# Side-chain replacements in an antibody Fv against a DUF424 protein

The target is a DUF424 domain-containing protein from the TACK group of archaea. Its site is built mainly from strands, with adjoining loops and short helical stretches, and mixes hydrophobic surface with charged side chains.

Target sequence: MNSWIRGKDLLVAVCDADILGKTFREGRLKIEVKESFYGGKLVSLEEALAALKEASIGNIVGKEIVKSAIEEGIIHKDAVIWIGGQPHAQFIKMFYW

Starting Fv: VH: EVQLVESGGGLVQPGGSLRLSCAASGFIFSIFYMSWVRQAPGKGLEWVSLIDDDGETDYADSVKGRFIISRDNSKNTLYLQMNSLRAEDTAVYYCARGLVPYIFDVWGQGTTVTVSS VL: DIQLTQSPSFLSASVGDRVTITCRASQGNIKSAAWYQQKPGKAPKLLIYGISILLSGVPSRFSGSGSGTEFKLTISSLQPEDFATYYCQQIYPDEPTTFGQGTRLEIK

Numbering is sequential along each chain. Antibody residues are labelled heavy or light, and all others belong to the target. Structures and binding effects alike are computed, and none has been tested experimentally. Each round modifies the current lead, initially the starting Fv.

## Round 1: heavy V100I, light S52R

Heavy V100, in CDR-H3, rests on target I81 and Q90, while light S52, in CDR-L2, hydrogen-bonds to D78. The variant's predicted affinity stays level with the current lead, which is retained. The isoleucine keeps only I81, the arginine forms a salt bridge with D78, and light I53 loses that aspartate. These gains and losses may cancel.

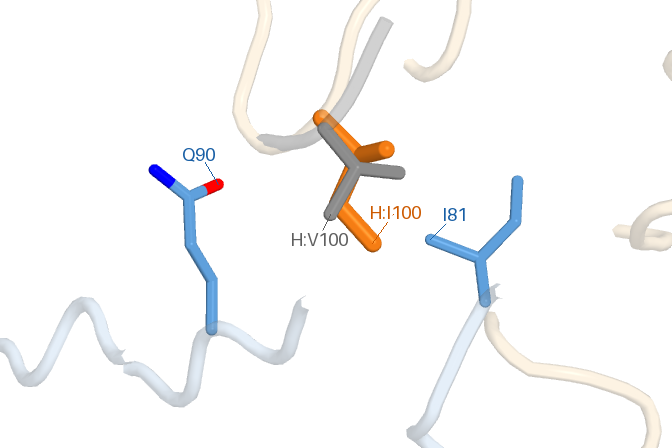
Heavy V100I beside target I81 and Q90, with the old side chain gray, the new one orange and target residues blue. Throughout, dashed lines are the polar contacts of just the one model drawn; the description keeps to bonds found in a majority of the models.

## Round 2: heavy I31L, light I53V

Heavy I31, in CDR-H1, contacts target L11 and F37; light I53, in CDR-L2, contacts H76, D78 and A79. The predicted outcome is a gain of affinity, and both replacements are carried forward. Leucine keeps F37 and trades L11 for W4, while valine withdraws from D78. Leucine may fit the two aromatic rings better, although the replacements are not tested separately.

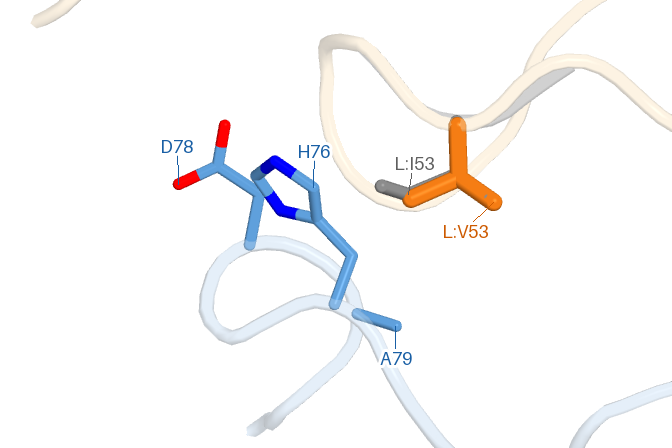
Light I53V with target H76, D78 and A79.

## Round 3: heavy Y59R

Heavy Y59, in CDR-H2, hydrogen-bonds through its backbone to target R28. With arginine here, the Fv is expected to bind much as before, and the lead is unchanged. The same bond persists, probably because it does not depend on the side chain.

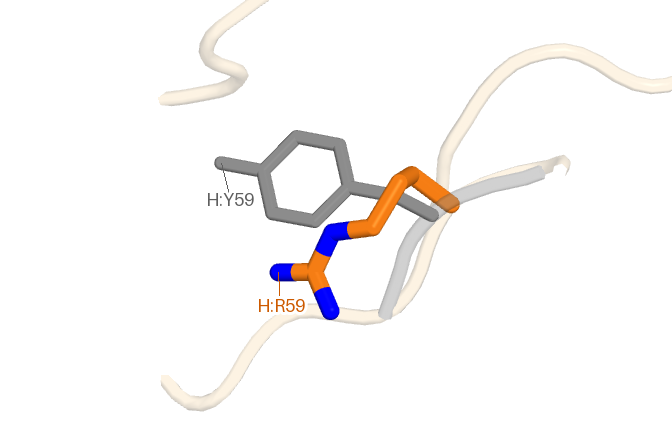
Heavy Y59R, with no target residue near enough to be drawn.

## Round 4: heavy P101L

Heavy P101, in CDR-H3, only grazes target K30 and H88. After the replacement, the Fv shows a computed gain in affinity and becomes the current lead. Leucine reaches I81 and I83, although heavy D105 loses I92. The benefit may come from this hydrophobic packing, from releasing proline's constraint on the loop, or from both.

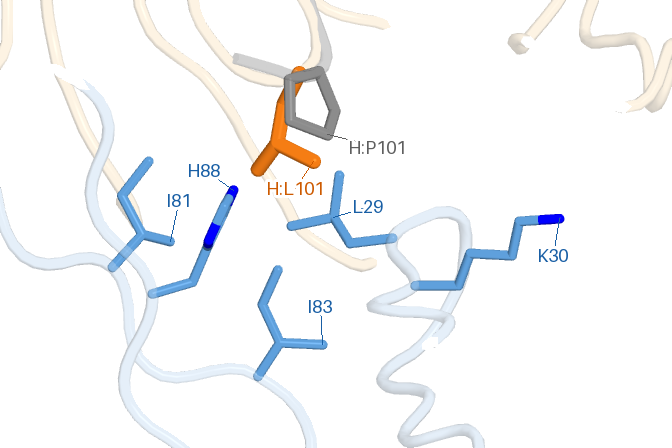
Heavy P101L with target L29, K30, I81, I83 and H88.

## Round 5: heavy L31A/L101M, light K31R

Heavy L31 lies against target W4 and F37, and heavy L101 against I81 and I83. Light K31, in CDR-L1, forms a salt bridge with E26, touches L29 and hydrogen-bonds to the W82 backbone. The model suggests that these replacements leave affinity lower than before, so none is kept. Arginine preserves the polar bonds, methionine exchanges I81 for L29, and alanine loses W4. Reduced hydrophobic cover at heavy 31 is a plausible contributor.

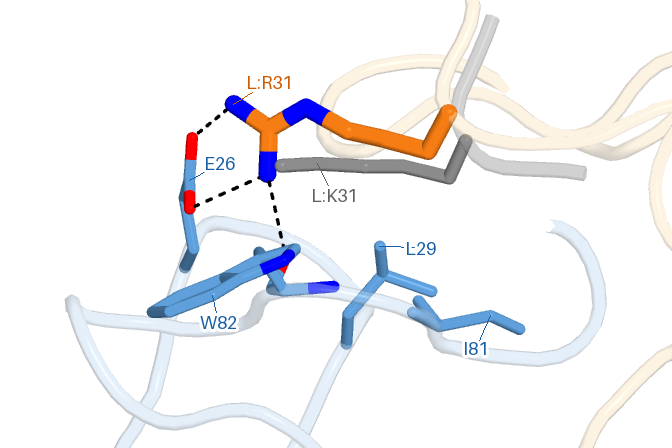
Light K31R with target E26, L29, I81 and W82.

## Round 6: heavy Y33S, light K31F

Heavy Y33, in CDR-H1, just brushes target K30, and light K31 contacts E26, L29 and W82. With both replacements in place, predicted binding is far weaker, and the lead stands. Serine makes no stable contact; phenylalanine lies on L29 and I81 without lysine's polar bonds. The new ring may fit poorly, or removing the tyrosine may unsettle neighboring loops.

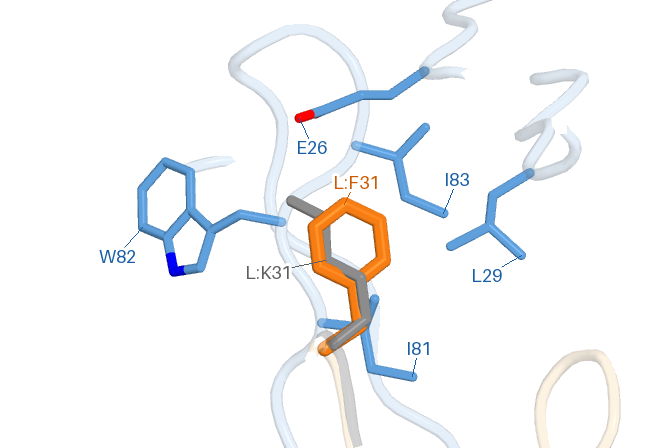
Light K31F with target E26, L29, I81, W82 and I83.

## Round 7: heavy I28T/D52F

Heavy I28, in CDR-H1, rests on target W4 and R6. Heavy D52, in CDR-H2, pairs with K30 but sits near the like-charged E32. The variant's predicted affinity falls below the current lead, and it is discarded. Threonine retains only a glancing contact with R6, phenylalanine lies against K30, and heavy D54 shifts its salt bridge from K34 to K30. Lost packing and disturbed charge pairing probably outweigh any relief of repulsion.

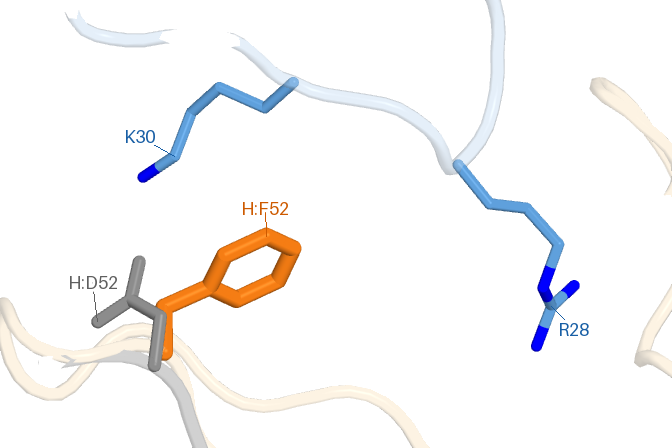
Heavy D52F with target R28 and K30.

## Round 8: heavy L31Q/D52G, light S32N

Heavy L31 touches target W4 and F37, heavy D52 pairs with K30, and light S32, in CDR-L1, touches I81. The predicted outcome is a large loss of affinity, so the lead is retained. Asparagine keeps I81, but glutamine loses W4 and glycine makes no lasting contact. Heavy D54 again leaves K34 for K30, and heavy L101 loses I81. The parallels with round 7 suggest that heavy D52 helps organize the acidic loop, though its effect is not isolated.

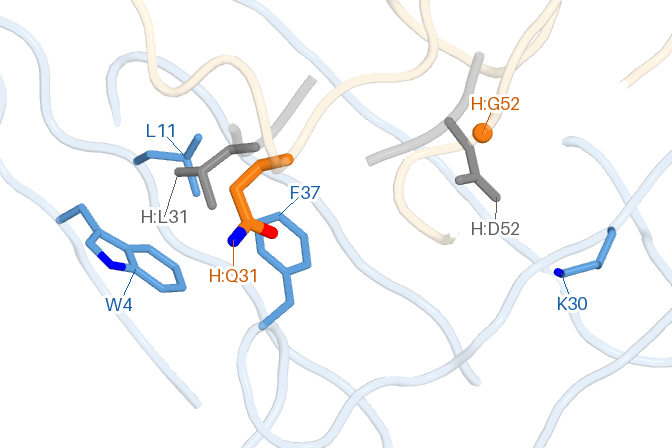
Heavy L31Q/D52G with target W4, L11, K30 and F37.

## Round 9: light S32L/G50H/V53T

Light S32 touches target I81. In CDR-L2, light G50 skims D78 and A79, and light V53 meets H76 and A79. This Fv is expected to bind much less readily and is set aside. Leucine keeps I81 and histidine hydrogen-bonds to the A79 backbone, but threonine loses H76. Light S52 also loses its bond to D78, and light K31 leaves L29. The added bulk may displace these loops.

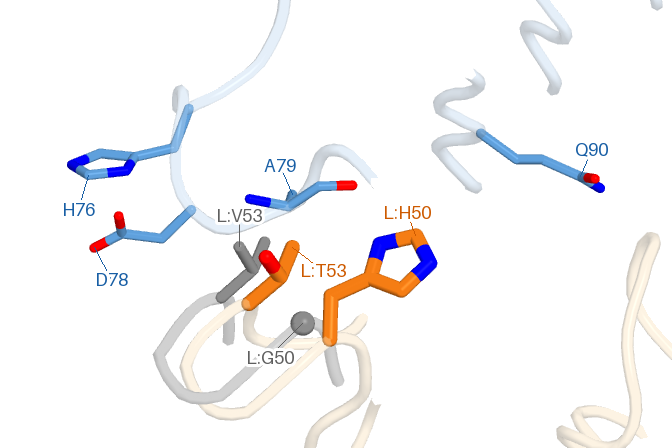
Light G50H/V53T with target H76, D78, A79 and Q90.

## Round 10: heavy V100Q, light S32G

In the current lead, heavy V100 touches target Q90 and light S32 touches I81. After these replacements, computed affinity is on a par with the lead, which stays in place. Glutamine contacts I81, H88 and Q90 and hydrogen-bonds to H88, while glycine loses I81. The cost of removing water from the new polar groups may offset their bonds.

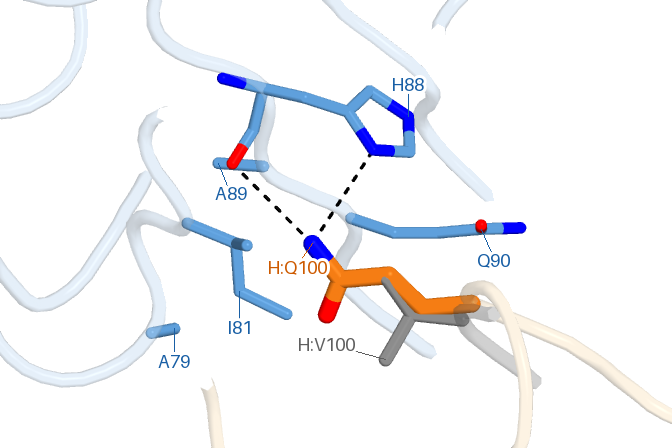
Heavy V100Q with target A79, I81, H88, A89 and Q90.

## Round 11: heavy V100H/L101G, light I30T

Heavy V100 contacts target Q90, heavy L101 contacts I81 and I83, and light I30, in CDR-L1, has no stable contact. The model suggests higher affinity than before, and all three replacements enter the lead. Histidine reaches F37 and hydrogen-bonds through its backbone to Q90, while glycine and threonine make no persistent contacts. Heavy L99 gains Q90, heavy D105 regains I92 and light K31 gains I81. Glycine may let CDR-H3 settle differently, compensating for the lost leucine packing.

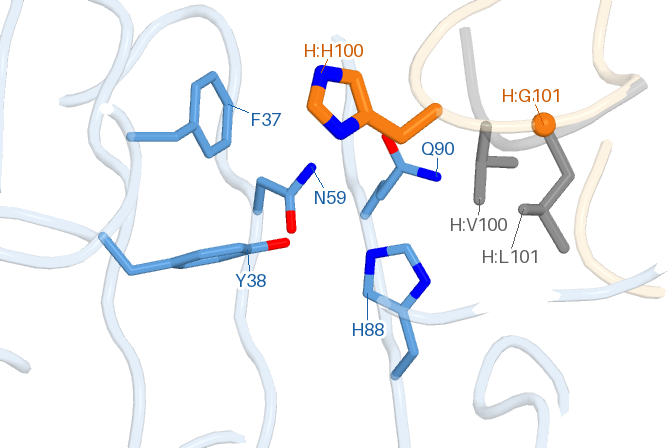
Heavy V100H/L101G with target F37, Y38, N59, H88 and Q90, the old Fv overlaid on the new pose.

## Round 12: heavy H100L, light K31M/P93E

Heavy H100 engages target F37 and Q90, and light K31 contacts E26, L29, I81 and W82. Light P93, in CDR-L3, rests on E26 and L29 and shares a backbone hydrogen bond with R28. With these replacements, predicted engagement is far poorer, and none is kept. Leucine moves from F37 toward I81, H88 and A89, methionine loses lysine's polar bonds, and heavy E56 loses its salt bridge with R25. The new glutamate lies beside E26 just as lysine's countercharge disappears, so repulsion probably contributes.

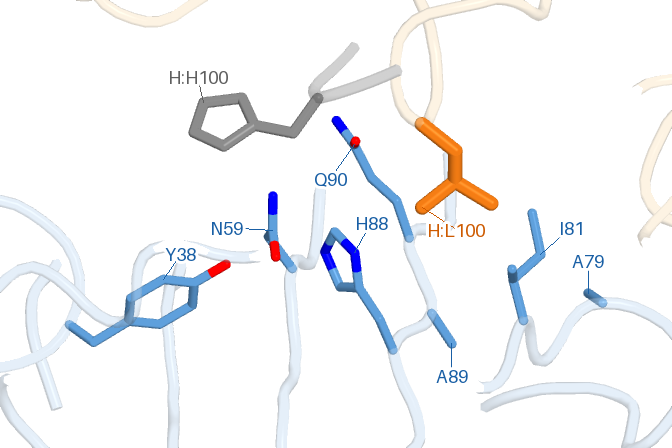
Heavy H100L with target Y38, N59, A79, I81, H88, A89 and Q90.

## Round 13: heavy L31T

Heavy L31 lies against target W4 and F37. The threonine variant's predicted affinity drops below the current lead, so leucine stays. Threonine touches both rings, but heavy H100 leaves F37 and light Y49 loses F91 and I92. A smaller, more polar side chain probably covers the aromatic patch less well, consistent with the alanine and glutamine variants.

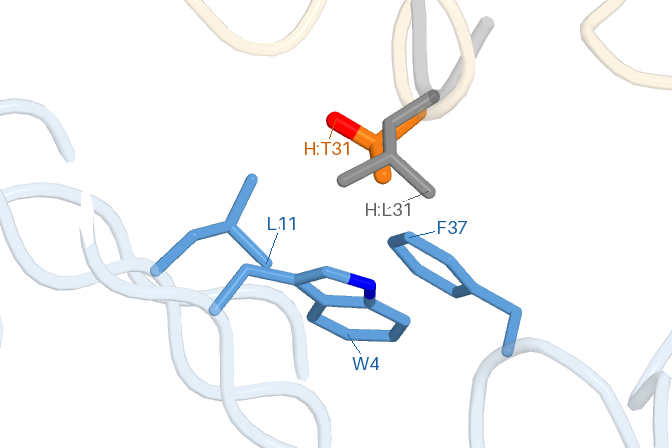
Heavy L31T with target W4, L11 and F37.

## Round 14: heavy H100G

Heavy H100 rests on target F37, with its backbone bonded to Q90. The predicted outcome is a loss of affinity, and histidine is retained. Glycine scarcely reaches Q90, while heavy G26 loses its bond to R6 and light Y49 leaves F91. The histidine ring probably supplies packing and steadies the loop.

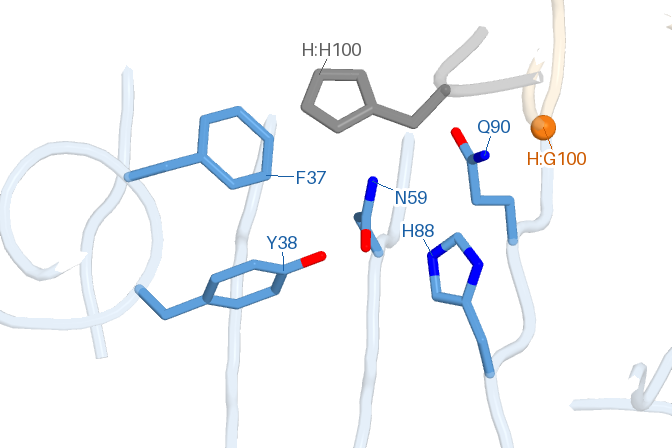
Heavy H100G with target F37, Y38, N59, H88 and Q90.

## Round 15: heavy Y33W, light K31M/Y49V

Heavy Y33 grazes target K30, and light K31 contacts E26, L29, I81 and W82. The framework residue light Y49 lies on F91 and hydrogen-bonds to the I92 backbone. The variant is expected to bind far less readily and is discarded. Tryptophan still only grazes K30, and methionine keeps just L29 and I81. Valine makes no stable contact, and light L55 loses I92 and Y96. Weakened attachment along this strand is a plausible cause, although the tryptophan may also fit poorly.

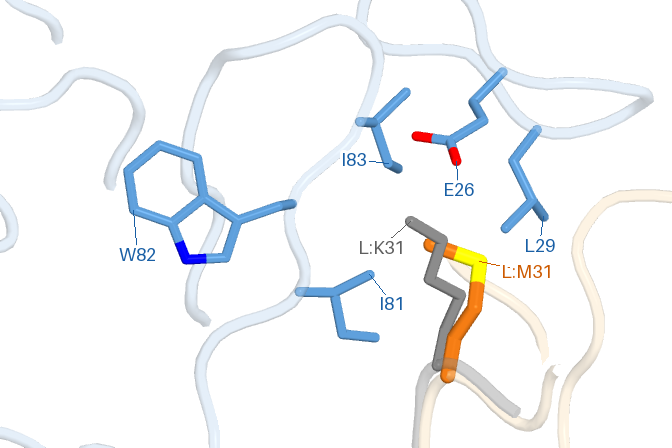
Light K31M with target E26, L29, I81, W82 and I83.

## Round 16: light K31M

Light K31 pairs with target E26, hydrogen-bonds to the W82 backbone and lies on L29 and I81. After this single replacement, computed affinity matches the current lead, which is retained. Methionine loses both polar bonds but keeps the hydrophobic contacts, which may be sufficient here. The large predicted losses in rounds 12 and 15 therefore probably arise from the accompanying replacements, alone or combined with this one.

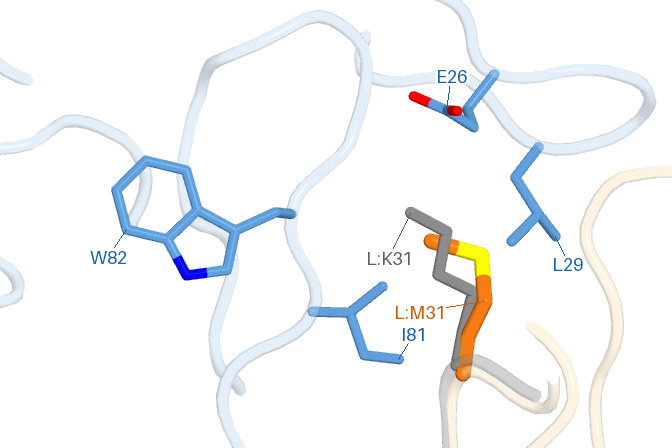
Light K31M with target E26, L29, I81 and W82.

## The resulting Fv

The best design is the round 11 lead, carrying heavy I31L/V100H/P101G and light I30T/I53V. Its predicted binding is far stronger than that of the starting Fv, and its interface is modelled with confidence.

Final Fv: VH: EVQLVESGGGLVQPGGSLRLSCAASGFIFSLFYMSWVRQAPGKGLEWVSLIDDDGETDYADSVKGRFIISRDNSKNTLYLQMNSLRAEDTAVYYCARGLHGYIFDVWGQGTTVTVSS VL: DIQLTQSPSFLSASVGDRVTITCRASQGNTKSAAWYQQKPGKAPKLLIYGISVLLSGVPSRFSGSGSGTEFKLTISSLQPEDFATYYCQQIYPDEPTTFGQGTRLEIK

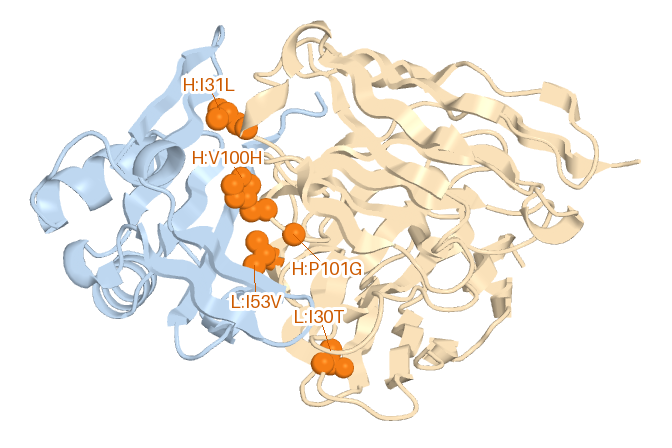
The final complex, with the target pale blue, the Fv pale orange and side chains that differ from the start as orange spheres.

## What the target wants from a binder

The predictions most directly favor leucine at heavy 31, against target W4 and F37, and histidine at heavy 100, against F37 and Q90. Threonine at the first position and glycine at the second each lower predicted affinity. At heavy 101, leucine is preferred to proline, and glycine works alongside heavy H100. Light 31 accepts lysine or methionine, long flexible side chains that cover L29 and I81, and its salt bridge appears dispensable. Heavy 59 binds through its backbone and accepts tyrosine or arginine.

Acidic heavy D52, D53, D54, E56 and D58 complement the basic target residues R25, R28, K30 and K34. Combined replacements, which are less conclusive, favor keeping heavy D52, hydrophobic heavy I28 against W4, heavy Y33, and aromatic light Y49 against F91 and I92. They also argue against an acid at light 93 beside target E26, phenylalanine at light 31, and added bulk at light 32 and 50. Extra hydrogen bonds or salt bridges do not reliably raise predicted affinity.